User: The target is pig carbohydrate-binding protein AQN-3: AQNKGSDDCGGFLKNYSGWISYYKALTTNCVWTIEMKPGHKIILQILPLNLTCGKEYLEVRDQRAGPDNFLKVCGGTGFVYQSSHNVATVKYSRDSHHPASSFNVYFYGIPQGAKA

The starting antibody Fv is: VH: EVQLVQSGAEVKKPGASVKVSCKASGYSFTDSAFHWVRQAPGQGLEWIGYINLLIGYTTYRRKFQGRVTMTADTSTSTVYMELSSLRSEDTAVYYCARSDLLIYPPTAMAYWGQGTLVTVSS VL: DVQVTQSPSSLSASVGDRVTITCRSSQSLLSSNSANPFSWYLHKPGKAPQLLIYEVSNRASGVPDRFSGSGSGTDFTLTISSLQPEDFATYYCQQGFSFPLTFGQGTKVEIK

Modelled complex:
Amino acid sequence: AQNKGSDDCGGFLKNYSGWISYYKALTTNCVWTIEMKPGHKIILQILPLNLTCGKEYLEVRDQRAGPDNFLKVCGGTGFVYQSSHNVATVKYSRDSHHPASSFNVYFYGIPQGAKA
Amino acid sequence: EVQLVQSGAEVKKPGASVKVSCKASGYSFTDSAFHWVRQAPGQGLEWIGYINLLIGYTTYRRKFQGRVTMTADTSTSTVYMELSSLRSEDTAVYYCARSDLLIYPPTAMAYWGQGTLVTVSS
Amino acid sequence: DVQVTQSPSSLSASVGDRVTITCRSSQSLLSSNSANPFSWYLHKPGKAPQLLIYEVSNRASGVPDRFSGSGSGTDFTLTISSLQPEDFATYYCQQGFSFPLTFGQGTKVEIK
């Protein structure tokens, strides 16, 4: 798994798969935009989170499916989010005085309604 | 066709361990997630955990943490579940199930093994 | 953990009947059906479970079109439009949104 340039605060990701991991949070808001080929949807597996609720959160949105299609979490043993279209965003946010936490999100594309 | 063939029934004493195998056929073994699900007599389905070979990630339901280990052998296309410190309430049919990650979300269990009865008798 | 409560626990029906089974999750799983990895399974004694519906409403390969799924938020429904003899079985819903994955307790559909 590659997590070089994607370890920076935010970015635009067109790889078929990859990790979003954040171990240094110099900025308080970071947004990664994931874009797959048309006709694909995006699967995101969020590994166990131990963010501070009320102070930090991770948010995943399917921007093309409407403003209410999102996941917003701060903790848990893991989540699976899937988009309805080929573009999704992952946002990390924290209060300005709160120390950064790490997290790991794996993303990959699959064709919509596809078979092998 | 995708098939999952599990090892045969086992009878164990309390305190022992059991290791159930699940041999997968078909393509893309490493592009899969494998789940273990059990059904105790008179009960419903209970998810135990999974191993996601695509991302190299394994997680277990908390009640099994410390007693269960899930592994895979890519050379034989086989996944294993080992459950230790067996108790009578572990008597159940144990199923492996597969999500082909190129087709299904990791949590949709599209293909199932035939099940392995594990009986724990005192 | 997200709990899923299935209703009814059993029902009796005749061939040709329309059957509806519901599941309710303890937490909202998302506002969009297409983004929710919610599944339904059929299980007969002595057989492996069989995936019927994934992602709320998508029929798995080989599943007859009399099976349909719907739902959003916390409420999900499996409908069998015209019950056939091979449909007498136990049905389970399963949320795939949050680990640990959880199943409903099952609905046994019996011949009347």

Where do they meet?

Reply: Mainly on the target's strands. Heavy CDR2 covers target Gln45, Tyr106 and Tyr108, light CDR3 pairs with the backbone of target Gly78 and Val80, and light CDR1 reaches target Asp68 and Asn69. Numbering is sequential along each chain, and binder residues are always marked heavy or light. All structures and outcomes here are computed, with nothing measured.

User: The first candidate changes heavy Pro106, against target Ile43 and Val80, to Met, and light Asn36, grazing target Gln82, to Tyr. Is binding tighter or looser?

Reply: Neither, by prediction, so the start remains the incumbent. The methionine contacts target Gln45, Val80 and Tyr108, while the tyrosine still only grazes Gln82. This looks like an even trade.

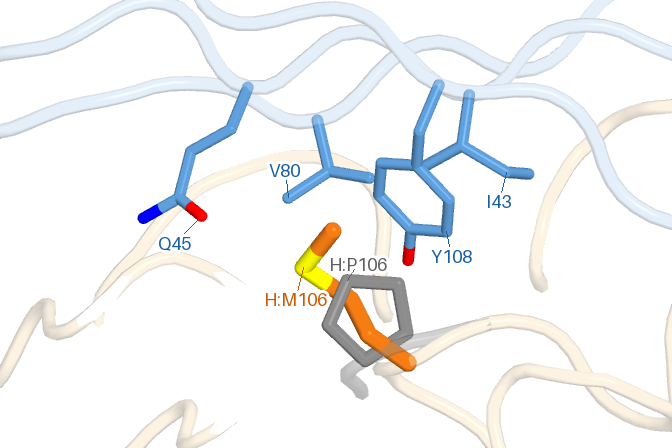
Heavy Pro106 to Met near target Ile43, Gln45, Val80 and Tyr108, with the old side chain gray, the new orange and the target blue. Here and below, any dashes link polar atoms that lie close in one sampled model; a bond that most other predictions lack is treated as absent in the text.

User: Light Ser31 and Ser32 hydrogen-bond to target Asp68 and Asn69 respectively, and light Ala35 rests on target Gln82. Do light Ser31 to Arg, Ser32 to His and Ala35 to His make a better binder?

Reply: No, a worse one is predicted. No reliable pose emerges, so crowding by three larger side chains is only a guess.

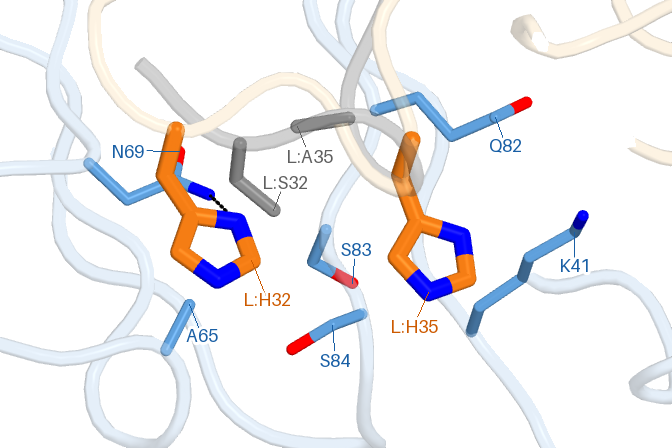
Light Ala35 to His and Ser32 to His, with target Lys41, Asn69 and Gln82.

User: What happens to engagement with light Ser31 to Leu, Asn36 to Tyr and Glu55 to Gln? The serine bonds to target Asp68, the asparagine grazes Gln82, and the glutamate bonds to Gln82 and salt-bridges Lys41.

Reply: It is expected to weaken. The pose is uncertain, but losing the serine's hydroxyl or the charge facing target Lys41 could contribute.

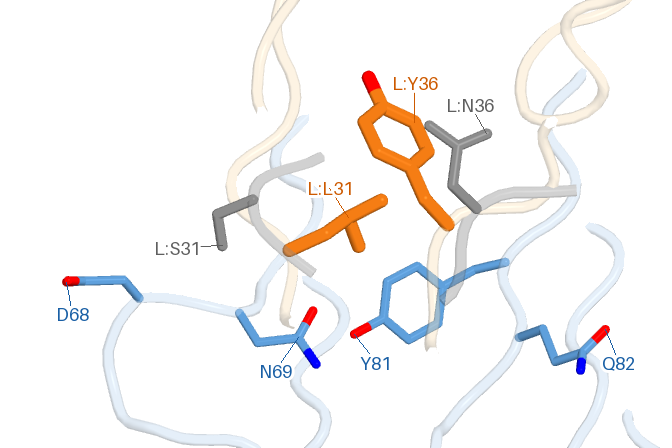
Light Ser31 to Leu and Asn36 to Tyr, with target Asp68, Asn69 and Gln82.

User: Heavy Tyr50 hydrogen-bonds to target Gln45, and heavy Thr107 brushes target Val80. Tighter or looser with heavy Tyr50 to Thr and Thr107 to Leu?

Reply: Far looser in the model, with no dependable pose. Threonine may be too short to replace the tyrosine, but neither substitution is tested alone.

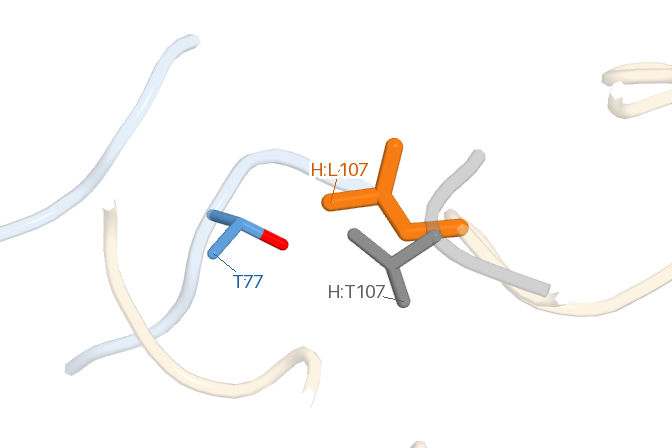
Heavy Thr107 to Leu near target Thr77, with the old binder overlaid on the new pose.

User: Do heavy Ile103 to Trp and light Ser34 to Ala improve the binder? The isoleucine skims target Ile110, Ala114 and Lys115, and the serine skims Gln82 and Ser84.

Reply: Yes, the predicted gain is large, and this becomes the incumbent. The tryptophan lies against target Pro111 and Lys115, while the alanine brushes Asn69. Heavy Tyr111 and light Ser31 gain hydrogen bonds to target Lys115 and Phe70 respectively. The broad ring plausibly covers the target's C-terminal stretch better, though the substitutions share the credit.

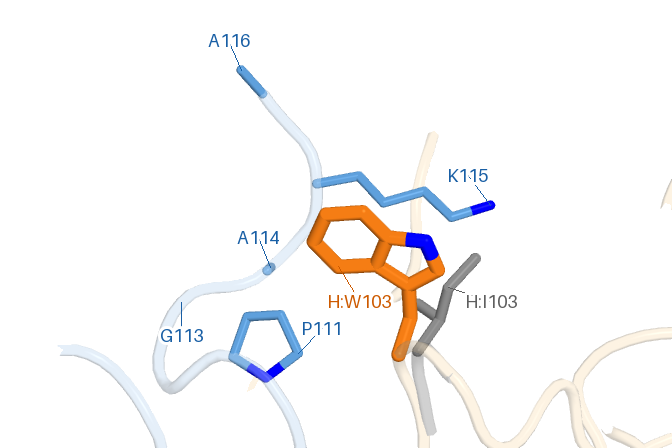
Heavy Ile103 to Trp beside target Pro111, Ala114 and Lys115.

User: Predict engagement after heavy Trp103 to Asp, removing that ring from target Pro111 and Lys115, and light Glu55 to Asp, shortening the partner of target Lys41 and Gln82.

Reply: Probably no change in modelled engagement, so the incumbent stays. Light Asp55 keeps the salt bridge, and heavy Asp103 still contacts target Lys115. Complementary charge may offset the lost ring.

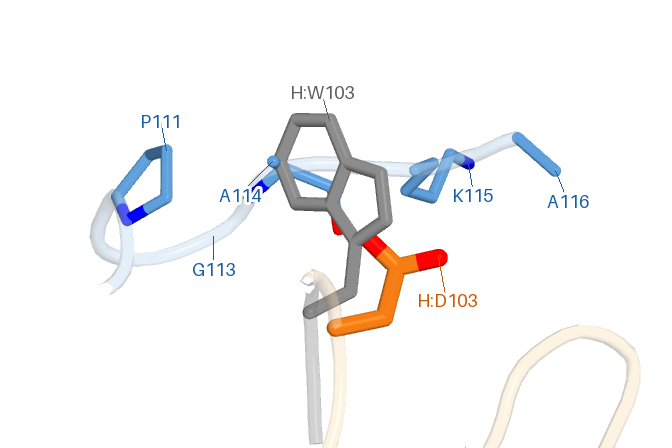
Heavy Trp103 to Asp beside target Pro111 and Lys115.

User: Next come heavy Pro105 to Ser, light Asn33 to Gly and light Pro37 to Leu. The heavy proline skims target Ile43, Gln82 and Ile110, the light one skims Val80 and Gln82, and the asparagine lacks a steady partner. Tighter or looser?

Reply: Tighter, as computed, and all three carry forward. The leucine settles onto target Val80 and Gln82, while the serine and glycine make only glancing contacts. Heavy Leu101 and Leu102 now reach target Tyr108, though contacts with Lys115 are lost. Hydrophobic packing and freer loops may both help.

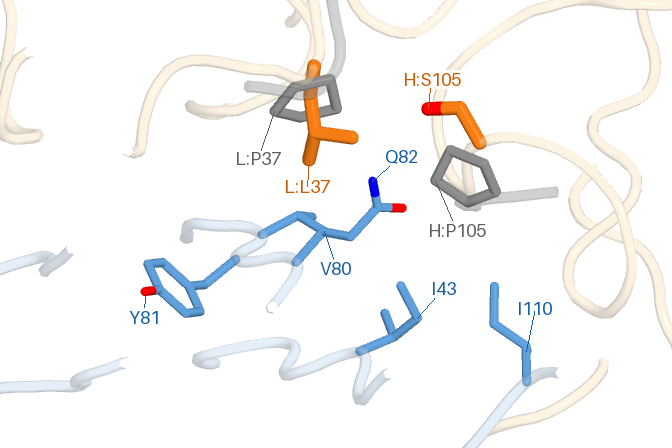
Light Pro37 to Leu and heavy Pro105 to Ser near target Ile43, Val80 and Gln82.

User: Do heavy Ala110 to Asp, light Ala35 to Thr and light Leu101 to Phe make a better binder? None of these positions now touches the target consistently.

Reply: No, it is predicted to be no different. The aspartate salt-bridges target Lys115 and the phenylalanine grazes Val80. Heavy Arg98 also comes near that lysine, so repulsion may cancel the benefit.

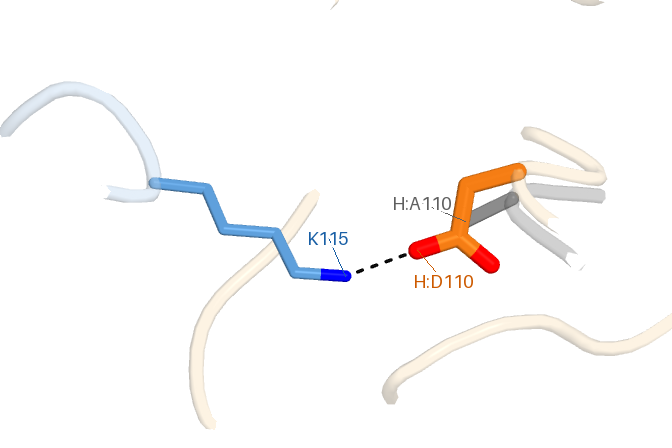
Heavy Ala110 to Asp with target Lys115.

User: Light Ala34 brushes target Asn69, Phe70 and Tyr81, and light Gly96 brushes target Val80. How does engagement respond to light Ala34 to Phe and Gly96 to Leu?

Reply: The prediction is weaker engagement. The phenylalanine presses against those same three residues plus target Val60 and Leu71, but heavy Leu101 loses its bond to target Tyr108. Added bulk may shift the fit elsewhere.

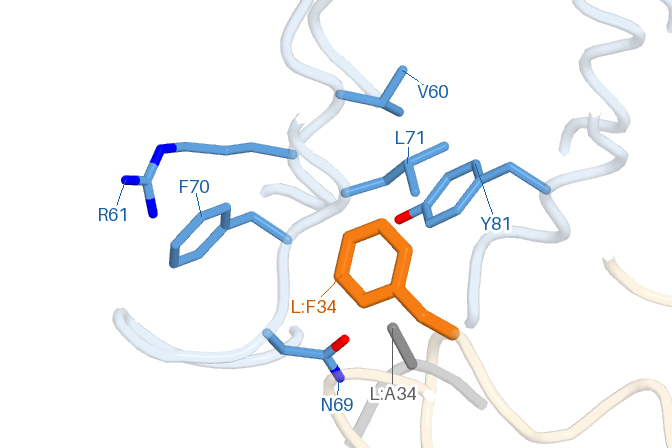
Light Ala34 to Phe among target Val60, Asn69, Phe70, Leu71 and Tyr81.

User: Tighter or looser with light Ala35 to Thr, Phe38 to Leu and Leu101 to Phe, all at positions without lasting target contact?

Reply: Looser, by prediction. The threonine meets target Gln82 and the new phenylalanine skims Val80, which doesn't explain the decline. Both appear in the earlier neutral candidate, so suspicion falls on losing light Phe38, perhaps a support for the loops.

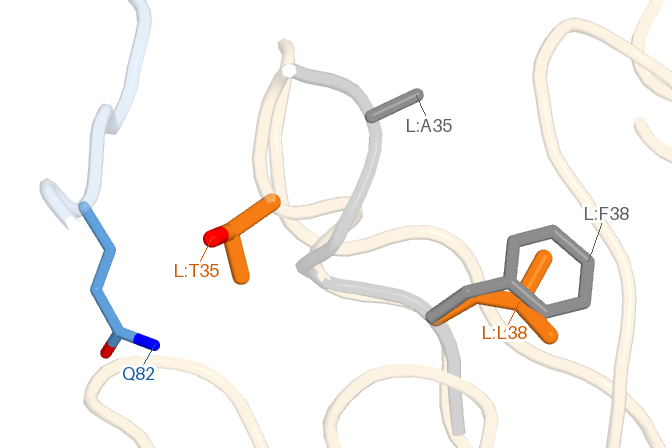
Light Ala35 to Thr and Phe38 to Leu with target Gln82, the old binder overlaid on the new pose.

User: Is the binder better with heavy Thr107 to Ser, heavy Ala108 to Leu and light Leu101 to Phe? Only the threonine has a steady contact, on target Val80.

Reply: Yes, slightly, in the model, making this the incumbent. The phenylalanine takes over on target Val80, and neither new heavy residue holds a contact. Heavy Asp100 salt-bridges target Lys115, while some Tyr108 contacts disappear. Since light Phe101 also occurs in neutral and poorer candidates, the gain may depend on the combination.

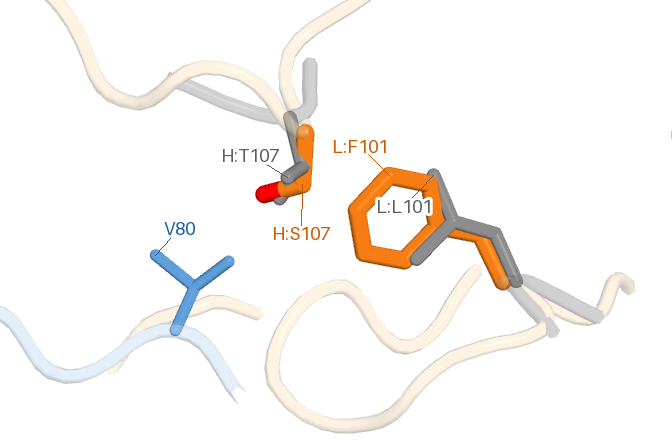
Light Leu101 to Phe and heavy Thr107 to Ser around target Val80.

User: Predict engagement for light Phe97 to Tyr and Phe99 to Thr. The first shares a backbone hydrogen bond with target Val80. The second bonds through its backbone to target Thr77 and Gly78, and covers Gly78, Phe79 and Val80.

Reply: No change is expected. The backbone bonds persist, and the threonine adds hydrogen bonds to target Thr77 and Gly78, perhaps compensating for lost packing.

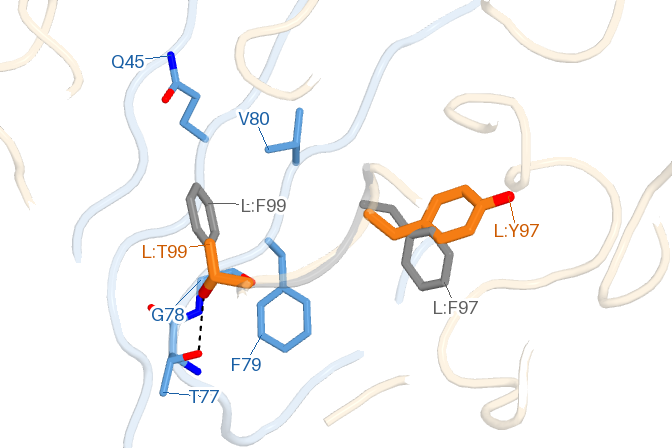
Light Phe99 to Thr and Phe97 to Tyr along target Thr77 through Val80.

User: Tighter or looser with light Leu37 to Met, where leucine contacts target Val80 and Gln82, and light Phe99 to Gly, removing the ring over target Gly78 through Val80?

Reply: Neither; computed affinity roughly matches the incumbent's. The methionine retains target Gln82, and the glycine keeps both backbone bonds, suggesting the ring is dispensable.

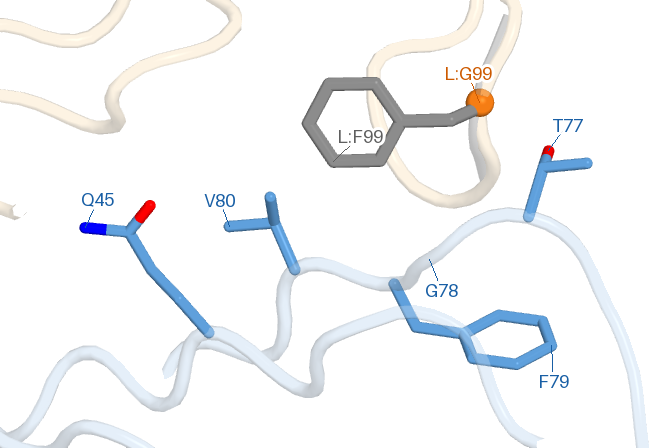
Light Phe99 to Gly near target Gln45 and Thr77 through Val80.

User: Do light Gly33 to Asn, Phe97 to Tyr and Phe99 to Leu improve binding? Their backbones bond, in order, to target Asp68, to Val80, and to Thr77 and Gly78.

Reply: No, predicted binding is about the same. All those bonds survive, probably because they need no particular side chain.

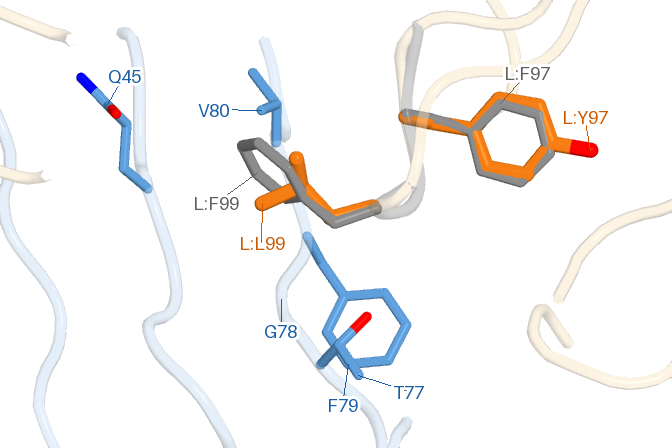
Light Phe99 to Leu and Phe97 to Tyr along target Thr77 through Val80.

User: What follows for engagement from light Leu30 to Tyr, Ser98 to Met and Phe99 to Ala? They rest on target Leu71, Phe79, and Gly78 through Val80, respectively.

Reply: Probably no change, according to the model. The tyrosine adds contact with target Tyr81 and a bond to Val80, the methionine stays on Phe79, and the alanine keeps the backbone bonds. Light Ser31 loses some hold on target Phe70, possibly balancing the gains.

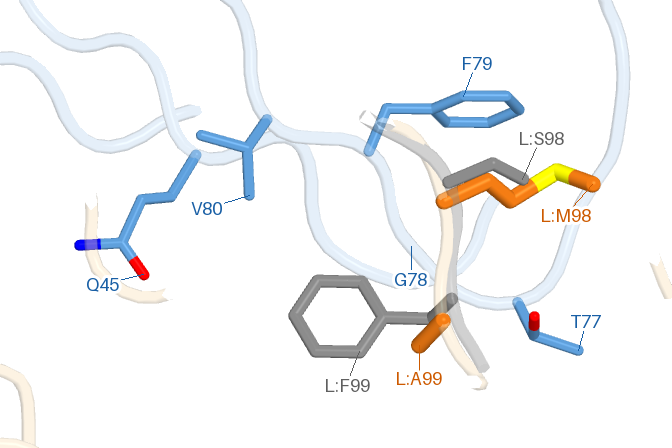
Light Phe99 to Ala and Ser98 to Met along target Thr77 through Val80.

User: Which design is best overall?

Reply: The incumbent, predicted to bind far better than the start, with a confidently modelled interface. It carries heavy Trp103, Ser105, Ser107 and Leu108, and light Gly33, Ala34, Leu37 and Phe101.

Its sequence is: VH: EVQLVQSGAEVKKPGASVKVSCKASGYSFTDSAFHWVRQAPGQGLEWIGYINLLIGYTTYRRKFQGRVTMTADTSTSTVYMELSSLRSEDTAVYYCARSDLLWYSPSLMAYWGQGTLVTVSS VL: DVQVTQSPSSLSASVGDRVTITCRSSQSLLSSGAANLFSWYLHKPGKAPQLLIYEVSNRASGVPDRFSGSGSGTDFTLTISSLQPEDFATYYCQQGFSFPFTFGQGTKVEIK

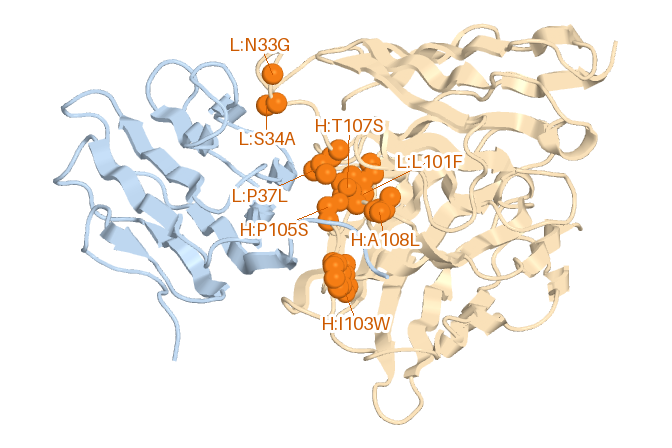
The final complex, with the target pale blue, the binder pale orange and substituted side chains as orange spheres.

User: What does this target want from a binder?

Reply: The predictions favor backbone pairing from light positions 97 and 99 to target Thr77, Gly78 and Val80, with wide side-chain freedom at light 99. They favor hydrophobic residues at light 37 and 101 near target Val80, an acid at light 55 facing target Lys41, and tryptophan or perhaps aspartate at heavy 103 beside target Lys115.

Because substitutions come in groups, the cautions are inferences. Keep light 31 and 32 small and polar, and avoid bulk at light 34 and 96, even when it adds contacts. Retain light Phe38 and heavy Tyr50, whose rings may support the fit; that tyrosine's bond to target Gln45 disappears in several candidates without predicted cost.